# Shaping an antibody interface on a Rieske domain protein

The surface this antibody Fv covers is a patch of strands and loops on a Rieske domain-containing protein from Alcanivoracaceae. It mixes charged arginine and aspartate side chains with leucines, aromatic rings and exposed backbone.

Target sequence: MTRGAFLFQRLLRLDQLHDGLKARFRLGRHELLLVCVGTEVFILDARCPHAGADLGRGSLSGYQLRCPGHGQTFDVRAGGRAGQPARYPVVYDGQWLGVEL

Starting Fv: VH: QVQLVQSGAEVKKPGSSVKVSCKASGGTFSNLINSWVRQAPGQGLEYLGYIFNLLNITRYNQKFKGRVTITADKSTSTAYMELSSLRSEDTAVYYCARKDYDPSTGTTTDYWGQGTMVTVSS VL: DVVMTQSPLSLPVTLGQPASISCRSSQSVVFTDGTNYLYWFQQRPGQSPRRLIYKASNRDSGVPDRFSGSGSGTDFTLKISRVEAEDVGVYYCMQDYEMPPTFGQGTKLEIK

Modelled complex:
Amino acid sequence: MTRGAFLFQRLLRLDQLHDGLKARFRLGRHELLLVCVGTEVFILDARCPHAGADLGRGSLSGYQLRCPGHGQTFDVRAGGRAGQPARYPVVYDGQWLGVEL
Amino acid sequence: QVQLVQSGAEVKKPGSSVKVSCKASGGTFSNLINSWVRQAPGQGLEYLGYIFNLLNITRYNQKFKGRVTITADKSTSTAYMELSSLRSEDTAVYYCARKDYDPSTGTTTDYWGQGTMVTVSS
Amino acid sequence: DVVMTQSPLSLPVTLGQPASISCRSSQSVVFTDGTNYLYWFQQRPGQSPRRLIYKASNRDSGVPDRFSGSGSGTDFTLKISRVEAEDVGVYYCMQDYEMPPTFGQGTKLEIK
């Protein structure tokens, strides 16, 4: 028996994706930030790991996401590493993009 | 304004394959989903699958399990649908359809090709 | 698969009179943001389908305002306020909330 079931959680439609997209989502206790850079999509914890500032209010330049709380930038490709926002695998189903939580 | 022009009618034997093309003229490449839908004579519409060109993602109606392949060629603005192991029940008009997202207006536009008759007869 | 059920399947209408077509889905096609992934298509005799209504109630560009869509969740309606001769054809509802997208059986509209 698996510990916890995989549940696909829909975030947005595929046709909403475009370069520079930054969108915030709340799924229960999870606060997520979706970022699209070129043809790459990243899903991160929306809370800055330092003091919990909302990264959705930060600016995005290329792969660099700036925390509005302390102005430090995070490279979204480094998500999930120590000191970086947590990162979630992107899942596609039908015309939906989402996560398994 | 986009126009979708499909390849011509085909007559096929059971067990063979068919590949239908759908060429877009006019318009610009953007977020788009190329879908394929078929209609057997006197029947309704049945979805086959799609390709999402931005990320090159394909998804298929499970009913066709491994018999359908959808591809796109951005350099020629052409989508393709290949249906293998043809049966007489696959006799239908095959339509390509395209949904374009316009980020400046936030709306989608839906385009359909003229249809391609595929007849499968023994 | 989500089953889409249309009513009526045959709809003879007097020219200039209203028409109404019902579509029911076997499960909800509304997302948490309130968007209904429900569409209406028209197929005139011998022609390809043409989308009339997207996301339950939005008319596509170039679609006359006598066409309107309404409903939410599982129950949807397409209305034509004054049927014209060019409206003859088959009308399909379709959902693309769940894979695969599925169509209703079609409603054939004819002028009496």

Antibody residues carry H: for the heavy chain or L: for the light chain, and residues without a prefix belong to the target. Numbering runs sequentially along each chain. All structures and binding outcomes here come from computation, not measurement.

At the start, CDR-H2 lies across Leu14, Leu17 and Tyr92, CDR-H3 meets Asp15, and the light chain gathers around Arg10, Arg13 and Trp96. Each variant is made from, and compared with, the best design so far, called the baseline.

## 1. What happens with H:Tyr101 to Val and L:Asp96 to Glu?

The variant underperforms in silico. In CDR-H3, valine still touches Asp15. In CDR-L3, glutamate keeps the salt bridge and backbone hydrogen bond to Arg13 and adds a hydrogen bond to Gln95. However, L:Glu98 now sits near the similarly charged Asp93. That repulsion or the missing tyrosine ring may be the cost.

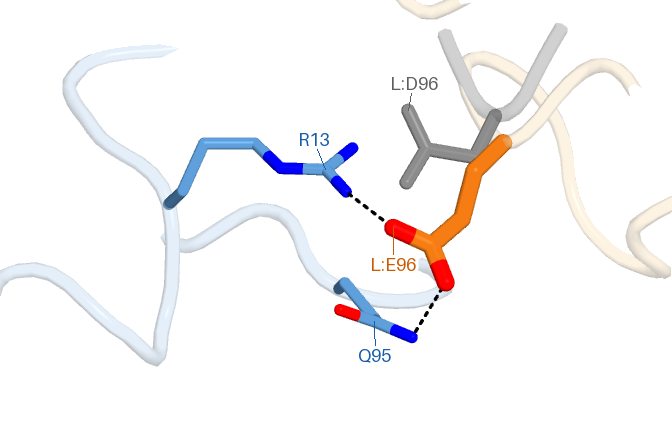
L:Asp96 to Glu beside Arg13 and Gln95, with the old side chain gray, the new one orange and target residues blue. Dashes in these pictures mark polar contacts in a single prediction; the discussion ignores those that don't recur across predictions.

## 2. How do H:Phe52 to Trp, L:Tyr37 to Thr and L:Tyr39 to Ser fare?

They underperform badly, and the complex cannot be modelled reliably. In the baseline, H:Phe52 rests against Leu14 and Leu17, L:Tyr37 of CDR-L1 lies against Arg13 and Trp96, and L:Tyr39 grazes Arg13. Shrinking both tyrosines may remove support around Arg13, but there are no dependable new contacts to confirm it.

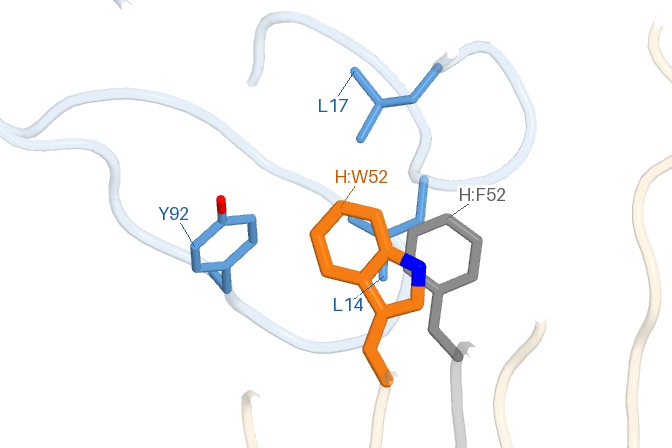
H:Phe52 to Trp, with Leu14, Leu17 and Tyr92.

## 3. What follows from H:Phe52 to Ile, H:Tyr101 to His and L:Tyr37 to Gln?

This variant falls far below the baseline in silico, with no trustworthy placement on the target. The original rings cover Leu14 and Leu17, Asp15, and Arg13 and Trp96, respectively. With separate parts of the interface altered together, no single mutation can be blamed.

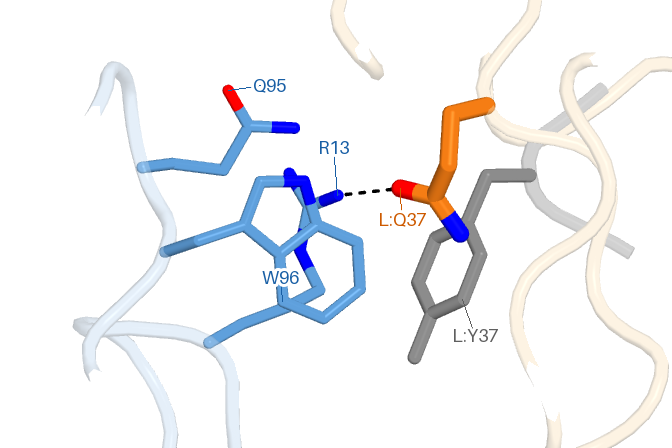
L:Tyr37 to Gln, with Arg13, Gln95 and Trp96.

## 4. What do L:Phe31 to Ile and L:Asp96 to Trp do?

The pair underperforms by a wide margin and leaves the binding geometry uncertain. In the baseline, L:Phe31 of CDR-L1 leans on Arg10 and Trp96, while L:Asp96 pairs with Arg13. Isoleucine has no flat aromatic face and tryptophan has no negative charge, so both mutations could contribute.

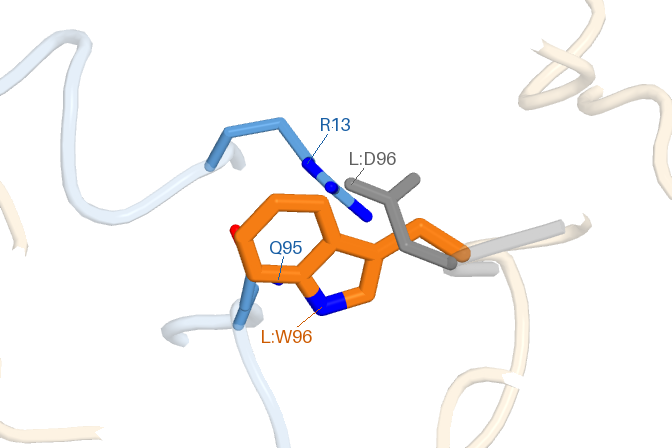
L:Asp96 to Trp near Arg13 and Gln95, with the variant laid onto the earlier design's pose.

## 5. What happens with H:Leu32 to Tyr and L:Tyr97 to Phe?

The variant outperforms in silico, and both mutations enter the baseline. L:Phe97 keeps the ring contact and backbone hydrogen bond with Trp96, neither of which needs a hydroxyl, though the contact with Arg10 drops out of this model. In CDR-H1, neither H:Leu32 nor H:Tyr32 touches the target consistently. The contacts do not explain the gain.

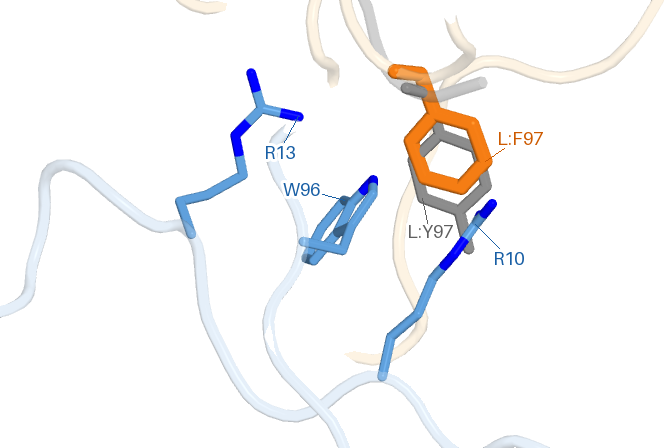
L:Tyr97 to Phe, with Arg10, Arg13 and Trp96.

## 6. How do H:Asn31 to Tyr, L:Tyr39 to Glu and L:Glu98 to Gln fare?

Together they underperform. H:Asn31 in CDR-H1 hydrogen bonds to the backbone of Asp15 and Leu17, whereas tyrosine merely rests against Leu17. L:Gln98 gives up the salt bridge to Arg10, and L:Glu39 forms no steady pairing with Arg13 despite its charge. H:Ile33 also loses Asp15, and H:Leu55 loses Thr39. The missing polar bonds are a plausible cause.

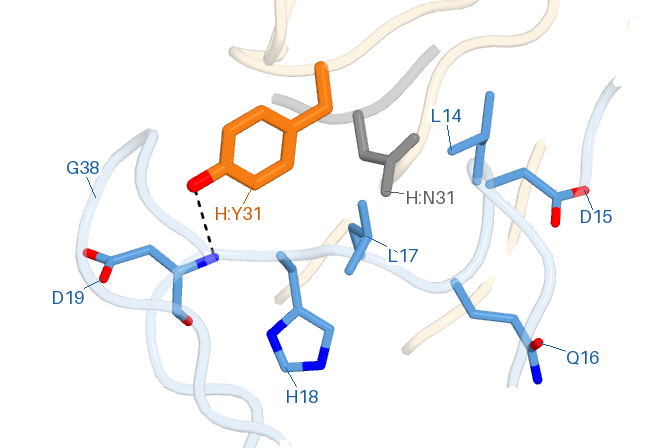
H:Asn31 to Tyr beside the target loop from Leu14 to Asp19.

## 7. What follows from H:Phe52 to Trp and L:Glu98 to Thr?

The result is about level in silico, so the baseline stays. Tryptophan keeps Leu14 and Leu17 and extends to Tyr92, while threonine replaces the Arg10 salt bridge with a hydrogen bond. Elsewhere, H:Asn31 gains a bond to the Leu14 backbone, but H:Lys99 loses its salt bridge with Asp15. Gains and losses may cancel. Since H:Trp52 is tolerated here, it seems unlikely to explain variant 2 alone.

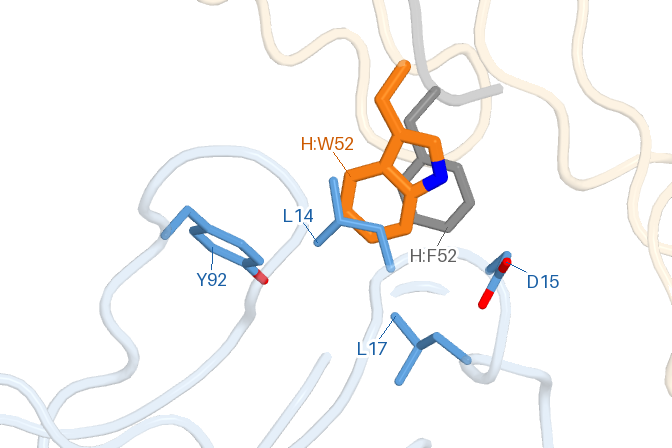
H:Phe52 to Trp, with Leu14, Asp15, Leu17 and Tyr92.

## 8. What do H:Asn31 to Lys, H:Tyr50 to Asp and L:Met99 to Gln do?

This combination underperforms. H:Lys31 preserves the hydrogen bonds to the target backbone, and L:Gln99 still meets Gly94. The larger change is in CDR-H2, where H:Tyr50 covers Leu14, Gly94 and Gln95 and bonds to the Gly94 backbone, but the short aspartate only brushes Gln95. That loss probably matters, as may the broken salt bridge between H:Lys99 and Asp15.

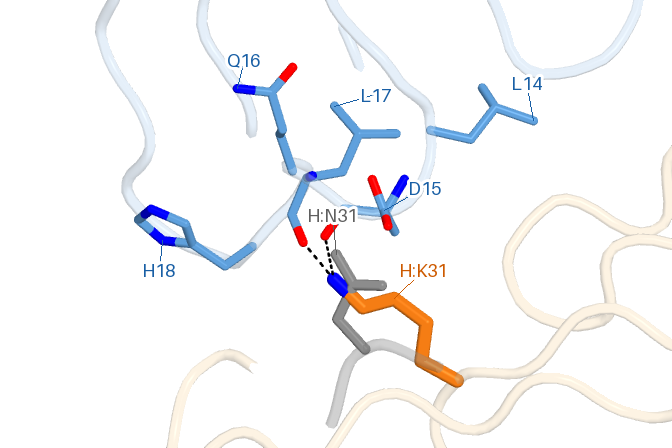
H:Asn31 to Lys beside the target loop from Leu14 to His18.

## 9. What happens with H:Phe52 to Leu, H:Pro103 to Leu and L:Tyr37 to Arg?

The variant underperforms severely, and no credible complex emerges. In the baseline, H:Phe52 covers Leu14 and Leu17, H:Pro103 of CDR-H3 meets His18, and L:Tyr37 lies against Arg13 and Trp96. An arginine beside Arg13 could be repelled, but its effect cannot be separated from the others.

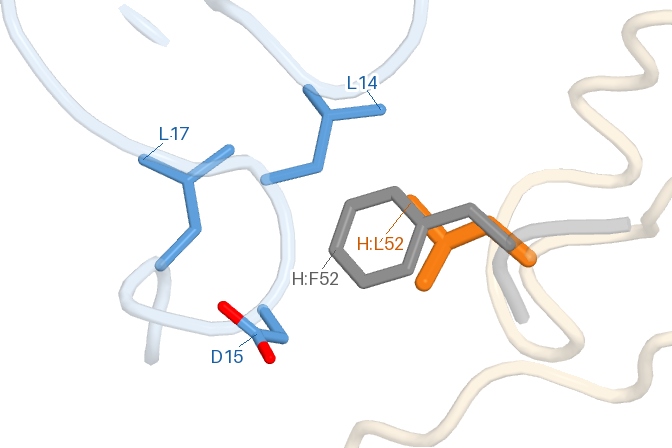
H:Phe52 to Leu near Leu14, Asp15 and Leu17, with the variant laid onto the earlier design's pose.

## 10. How do H:Asn53 to Ser and H:Leu54 to Phe fare?

They outperform in silico, and both are carried forward. In CDR-H2, H:Leu54 reaches only Leu17, while phenylalanine spreads across Leu17, His18, Cys36 and Thr39. Neither H:Asn53 nor H:Ser53 has a lasting target contact. The broad ring bridging neighboring target loops is the likelier source of the gain, although serine could help indirectly.

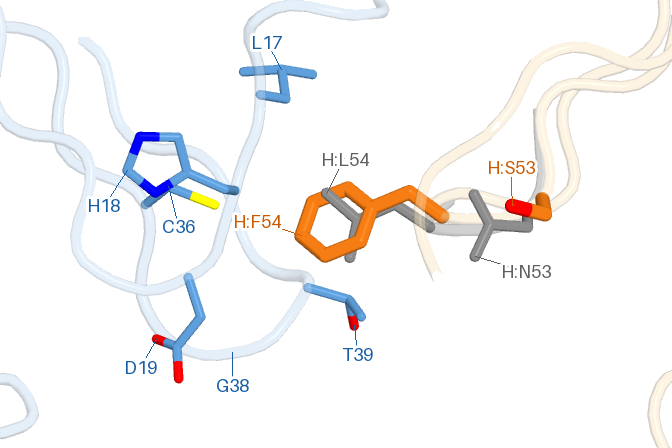
H:Leu54 to Phe and H:Asn53 to Ser, with Leu17, His18, Cys36 and Thr39.

## 11. What follows from H:Ile33 to Thr, H:Phe52 to Asn and H:Leu55 to Val?

This set outperforms in silico and becomes the baseline, although each new side chain touches less. H:Thr33 lets go of Asp15, H:Asn52 keeps Leu14 but not Asp15 or Leu17, and H:Val55 keeps Tyr92 but not Leu17 or Thr39.

The gains appear elsewhere: H:Asn31 bonds to the Leu14 backbone, H:Lys99 settles against Asp15, and H:Tyr101 reaches His18. Smaller side chains may let the surrounding loops seat more closely.

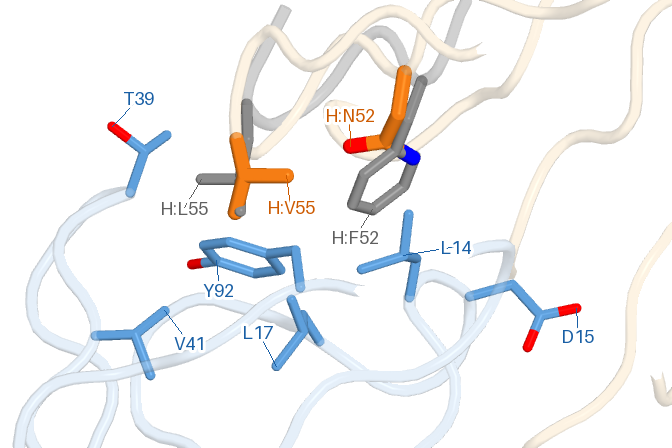
H:Leu55 to Val and H:Phe52 to Asn, with Leu14, Leu17, Thr39 and Tyr92.

## 12. What do H:Asn52 to Phe, H:Phe54 to Leu and H:Val55 to Leu do?

These returns to the starting residues underperform sharply. H:Phe52 regains Asp15 and H:Leu55 regains Leu17 and Thr39, but H:Leu54 loses His18 and Thr39. The neighboring contacts gained in variant 11 vanish too. Bulk in CDR-H2 therefore seems more useful at position 54 than at 52 and 55.

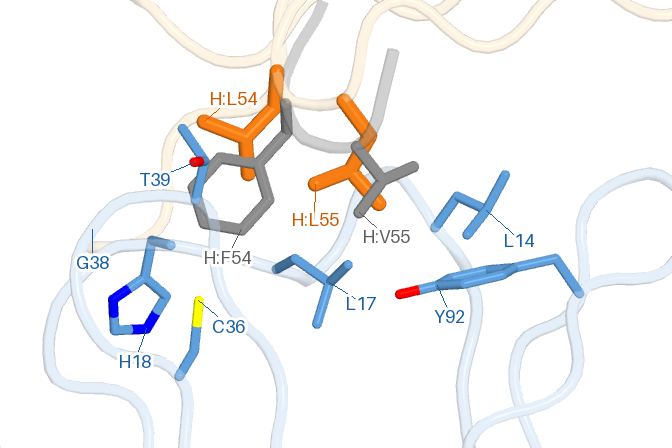
H:Phe54 to Leu and H:Val55 to Leu, with Leu17, His18, Thr39 and Tyr92.

## 13. What happens with L:Asp96 to Trp and L:Glu98 to Ala?

In silico, the variant underperforms. L:Trp96 retains the backbone hydrogen bond to Arg13 and leans on Gln95, but cannot form the salt bridge. L:Ala98 likewise loses the pairing with Arg10. The added bulk apparently does not make up for removing the acidic partners of both arginines.

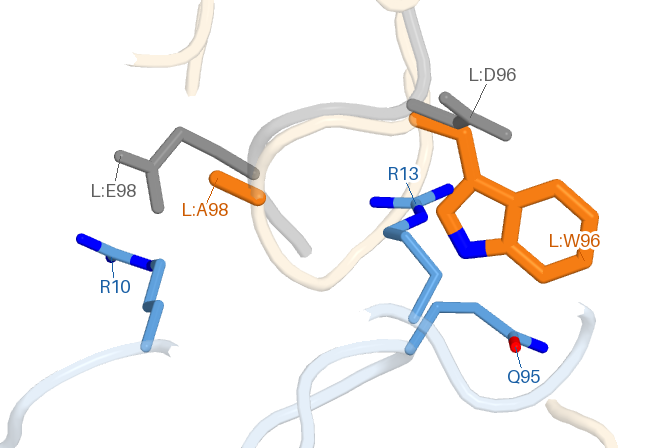
L:Asp96 to Trp and L:Glu98 to Ala, with Arg10, Arg13 and Gln95.

## 14. How do H:Asn31 to Gln, H:Ile57 to Trp and L:Asp96 to Gln fare?

They underperform heavily, with no reliable docked arrangement. In the baseline, H:Asn31 bonds to the backbone of Leu14 and Leu17, H:Ile57 of CDR-H2 touches Tyr92, and L:Asp96 pairs with Arg13. A longer amide, crowding near Tyr92 and a lost charge are all possible causes.

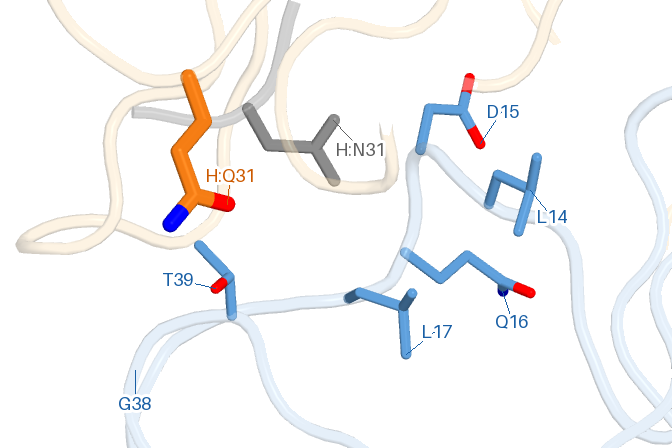
H:Asn31 to Gln, with Leu14, Asp15, Gln16 and Leu17.

## 15. What follows from H:Phe54 to Ala and L:Tyr37 to Glu?

The pair underperforms the baseline. Alanine holds Leu17 but loses His18 and Thr39, and H:Tyr101 also slips off His18. L:Glu37 stays against Arg13 and Trp96 and adds a salt bridge to Arg13, although the positive L:Lys55 now lies near that arginine. Any benefit from the new bridge seems too small to offset these changes.

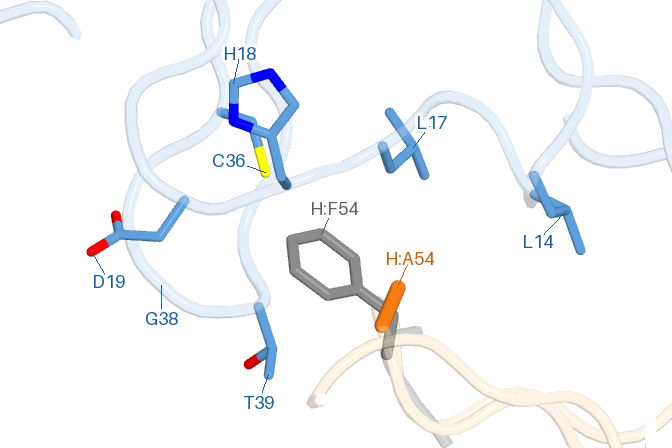
H:Phe54 to Ala, with Leu17, His18, Cys36 and Thr39.

## 16. What do H:Asn31 to Leu and H:Tyr101 to Arg do?

They underperform in silico. The leucine side chain cannot hydrogen bond to the backbone of Leu14 and Leu17, and only skims Leu17. Arginine bonds to the Asp15 backbone but covers just Asp15 and Gln16, where tyrosine also spans Leu17 and His18. H:Pro103 loses His18 as well. Both mutations plausibly worsen the fit around this one target loop.

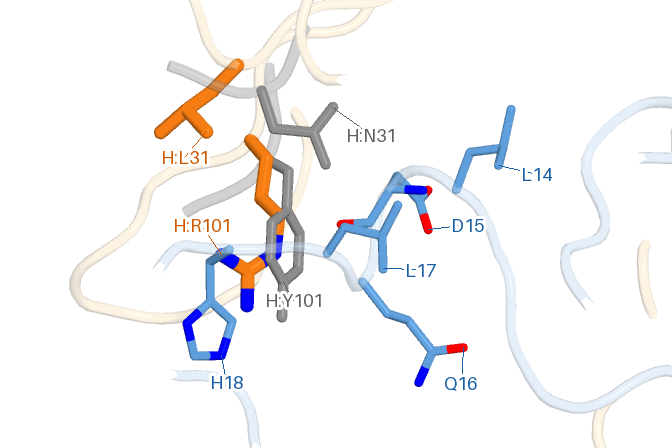
H:Tyr101 to Arg and H:Asn31 to Leu beside the target loop from Leu14 to His18.

## 17. What happens with H:Tyr50 to Leu and H:Phe54 to Asn?

The variant underperforms by a large margin. H:Leu50 retains only Gln95, giving up Leu14, Gly94 and the hydrogen bond to the Gly94 backbone. H:Asn54 makes only glancing contact with Leu17, Gly38 and Thr39, and H:Tyr101 loses His18. New contacts from H:Arg59 to Tyr92 and from L:Asp96 to Gln95 apparently cannot replace the rings.

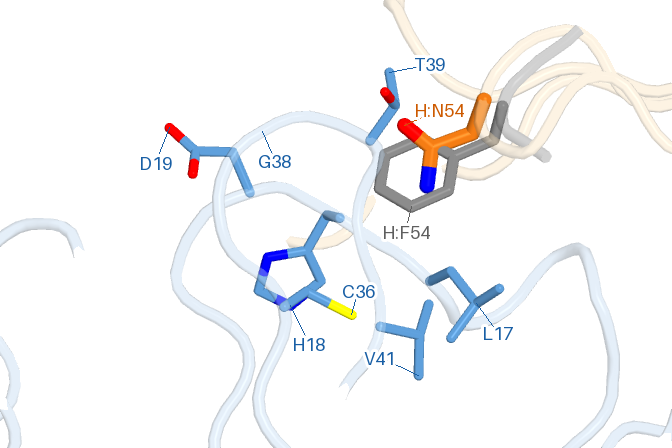
H:Phe54 to Asn, with Leu17, His18, Gly38 and Thr39.

## 18. How do H:Phe54 to Ile and L:Met99 to Ile fare?

They greatly underperform in silico. L:Ile99 touches Gly94 as methionine does, but H:Ile54 keeps only Leu17, and H:Tyr101 again parts from His18. Hydrophobicity alone seems insufficient to replace H:Phe54. The contacts do not explain why the drop exceeds that seen with alanine in variant 15, and the accompanying mutations may matter.

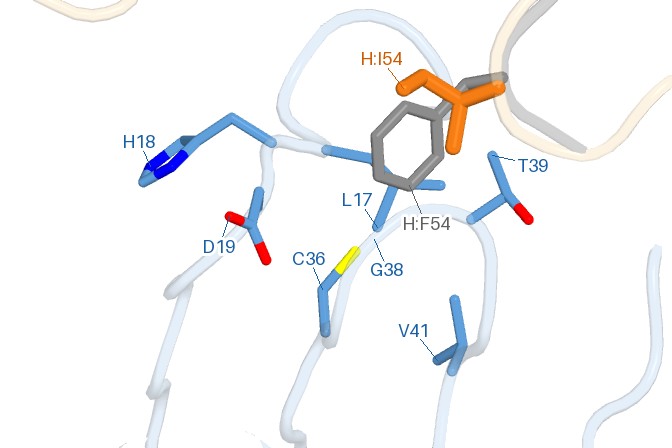
H:Phe54 to Ile, with Leu17, His18, Cys36 and Thr39.

## The resulting design

The overall best is variant 11, which far outperforms the start in silico and has a confidently predicted interface. It carries H:Leu32 to Tyr, H:Ile33 to Thr, H:Phe52 to Asn, H:Asn53 to Ser, H:Leu54 to Phe, H:Leu55 to Val and L:Tyr97 to Phe.

Final Fv: VH: QVQLVQSGAEVKKPGSSVKVSCKASGGTFSNYTNSWVRQAPGQGLEYLGYINSFVNITRYNQKFKGRVTITADKSTSTAYMELSSLRSEDTAVYYCARKDYDPSTGTTTDYWGQGTMVTVSS VL: DVVMTQSPLSLPVTLGQPASISCRSSQSVVFTDGTNYLYWFQQRPGQSPRRLIYKASNRDSGVPDRFSGSGSGTDFTLKISRVEAEDVGVYYCMQDFEMPPTFGQGTKLEIK

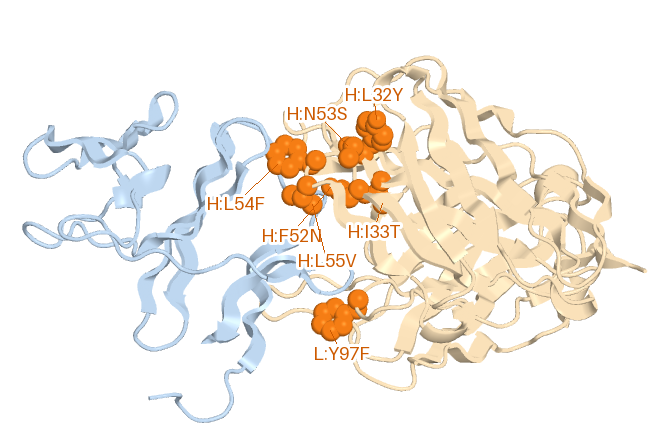
The whole final complex, with the target pale blue, the binder pale orange and side chains that differ from the start as orange spheres.

## What this target wants from a binder

Every variant combines mutations, so preferences at single positions are inferences. On the heavy chain, the predictions favor aromatic rings that span several target residues: H:Phe54 over Leu17, His18 and Thr39, H:Tyr50 over Leu14, Gly94 and Gln95, and H:Tyr101 along the loop from Asp15 to His18. Around them, they favor the compact set of H:Thr33, H:Asn52 and H:Val55, a hydrogen-bonding side chain such as H:Asn31 facing the exposed backbone, and the positive H:Lys99 opposite Asp15.

On the light chain, the predictions favor the acids L:Asp96 and L:Glu98 opposite Arg13 and Arg10, with the rings of L:Phe31, L:Tyr37 and L:Phe97 gathered around Trp96. They disfavor removing both acids, trading the interface's key rings for smaller side chains, and putting a nonpolar side chain in place of H:Asn31. They also caution against adding bulk just to collect contacts, since a smaller residue may let its neighbors fit better.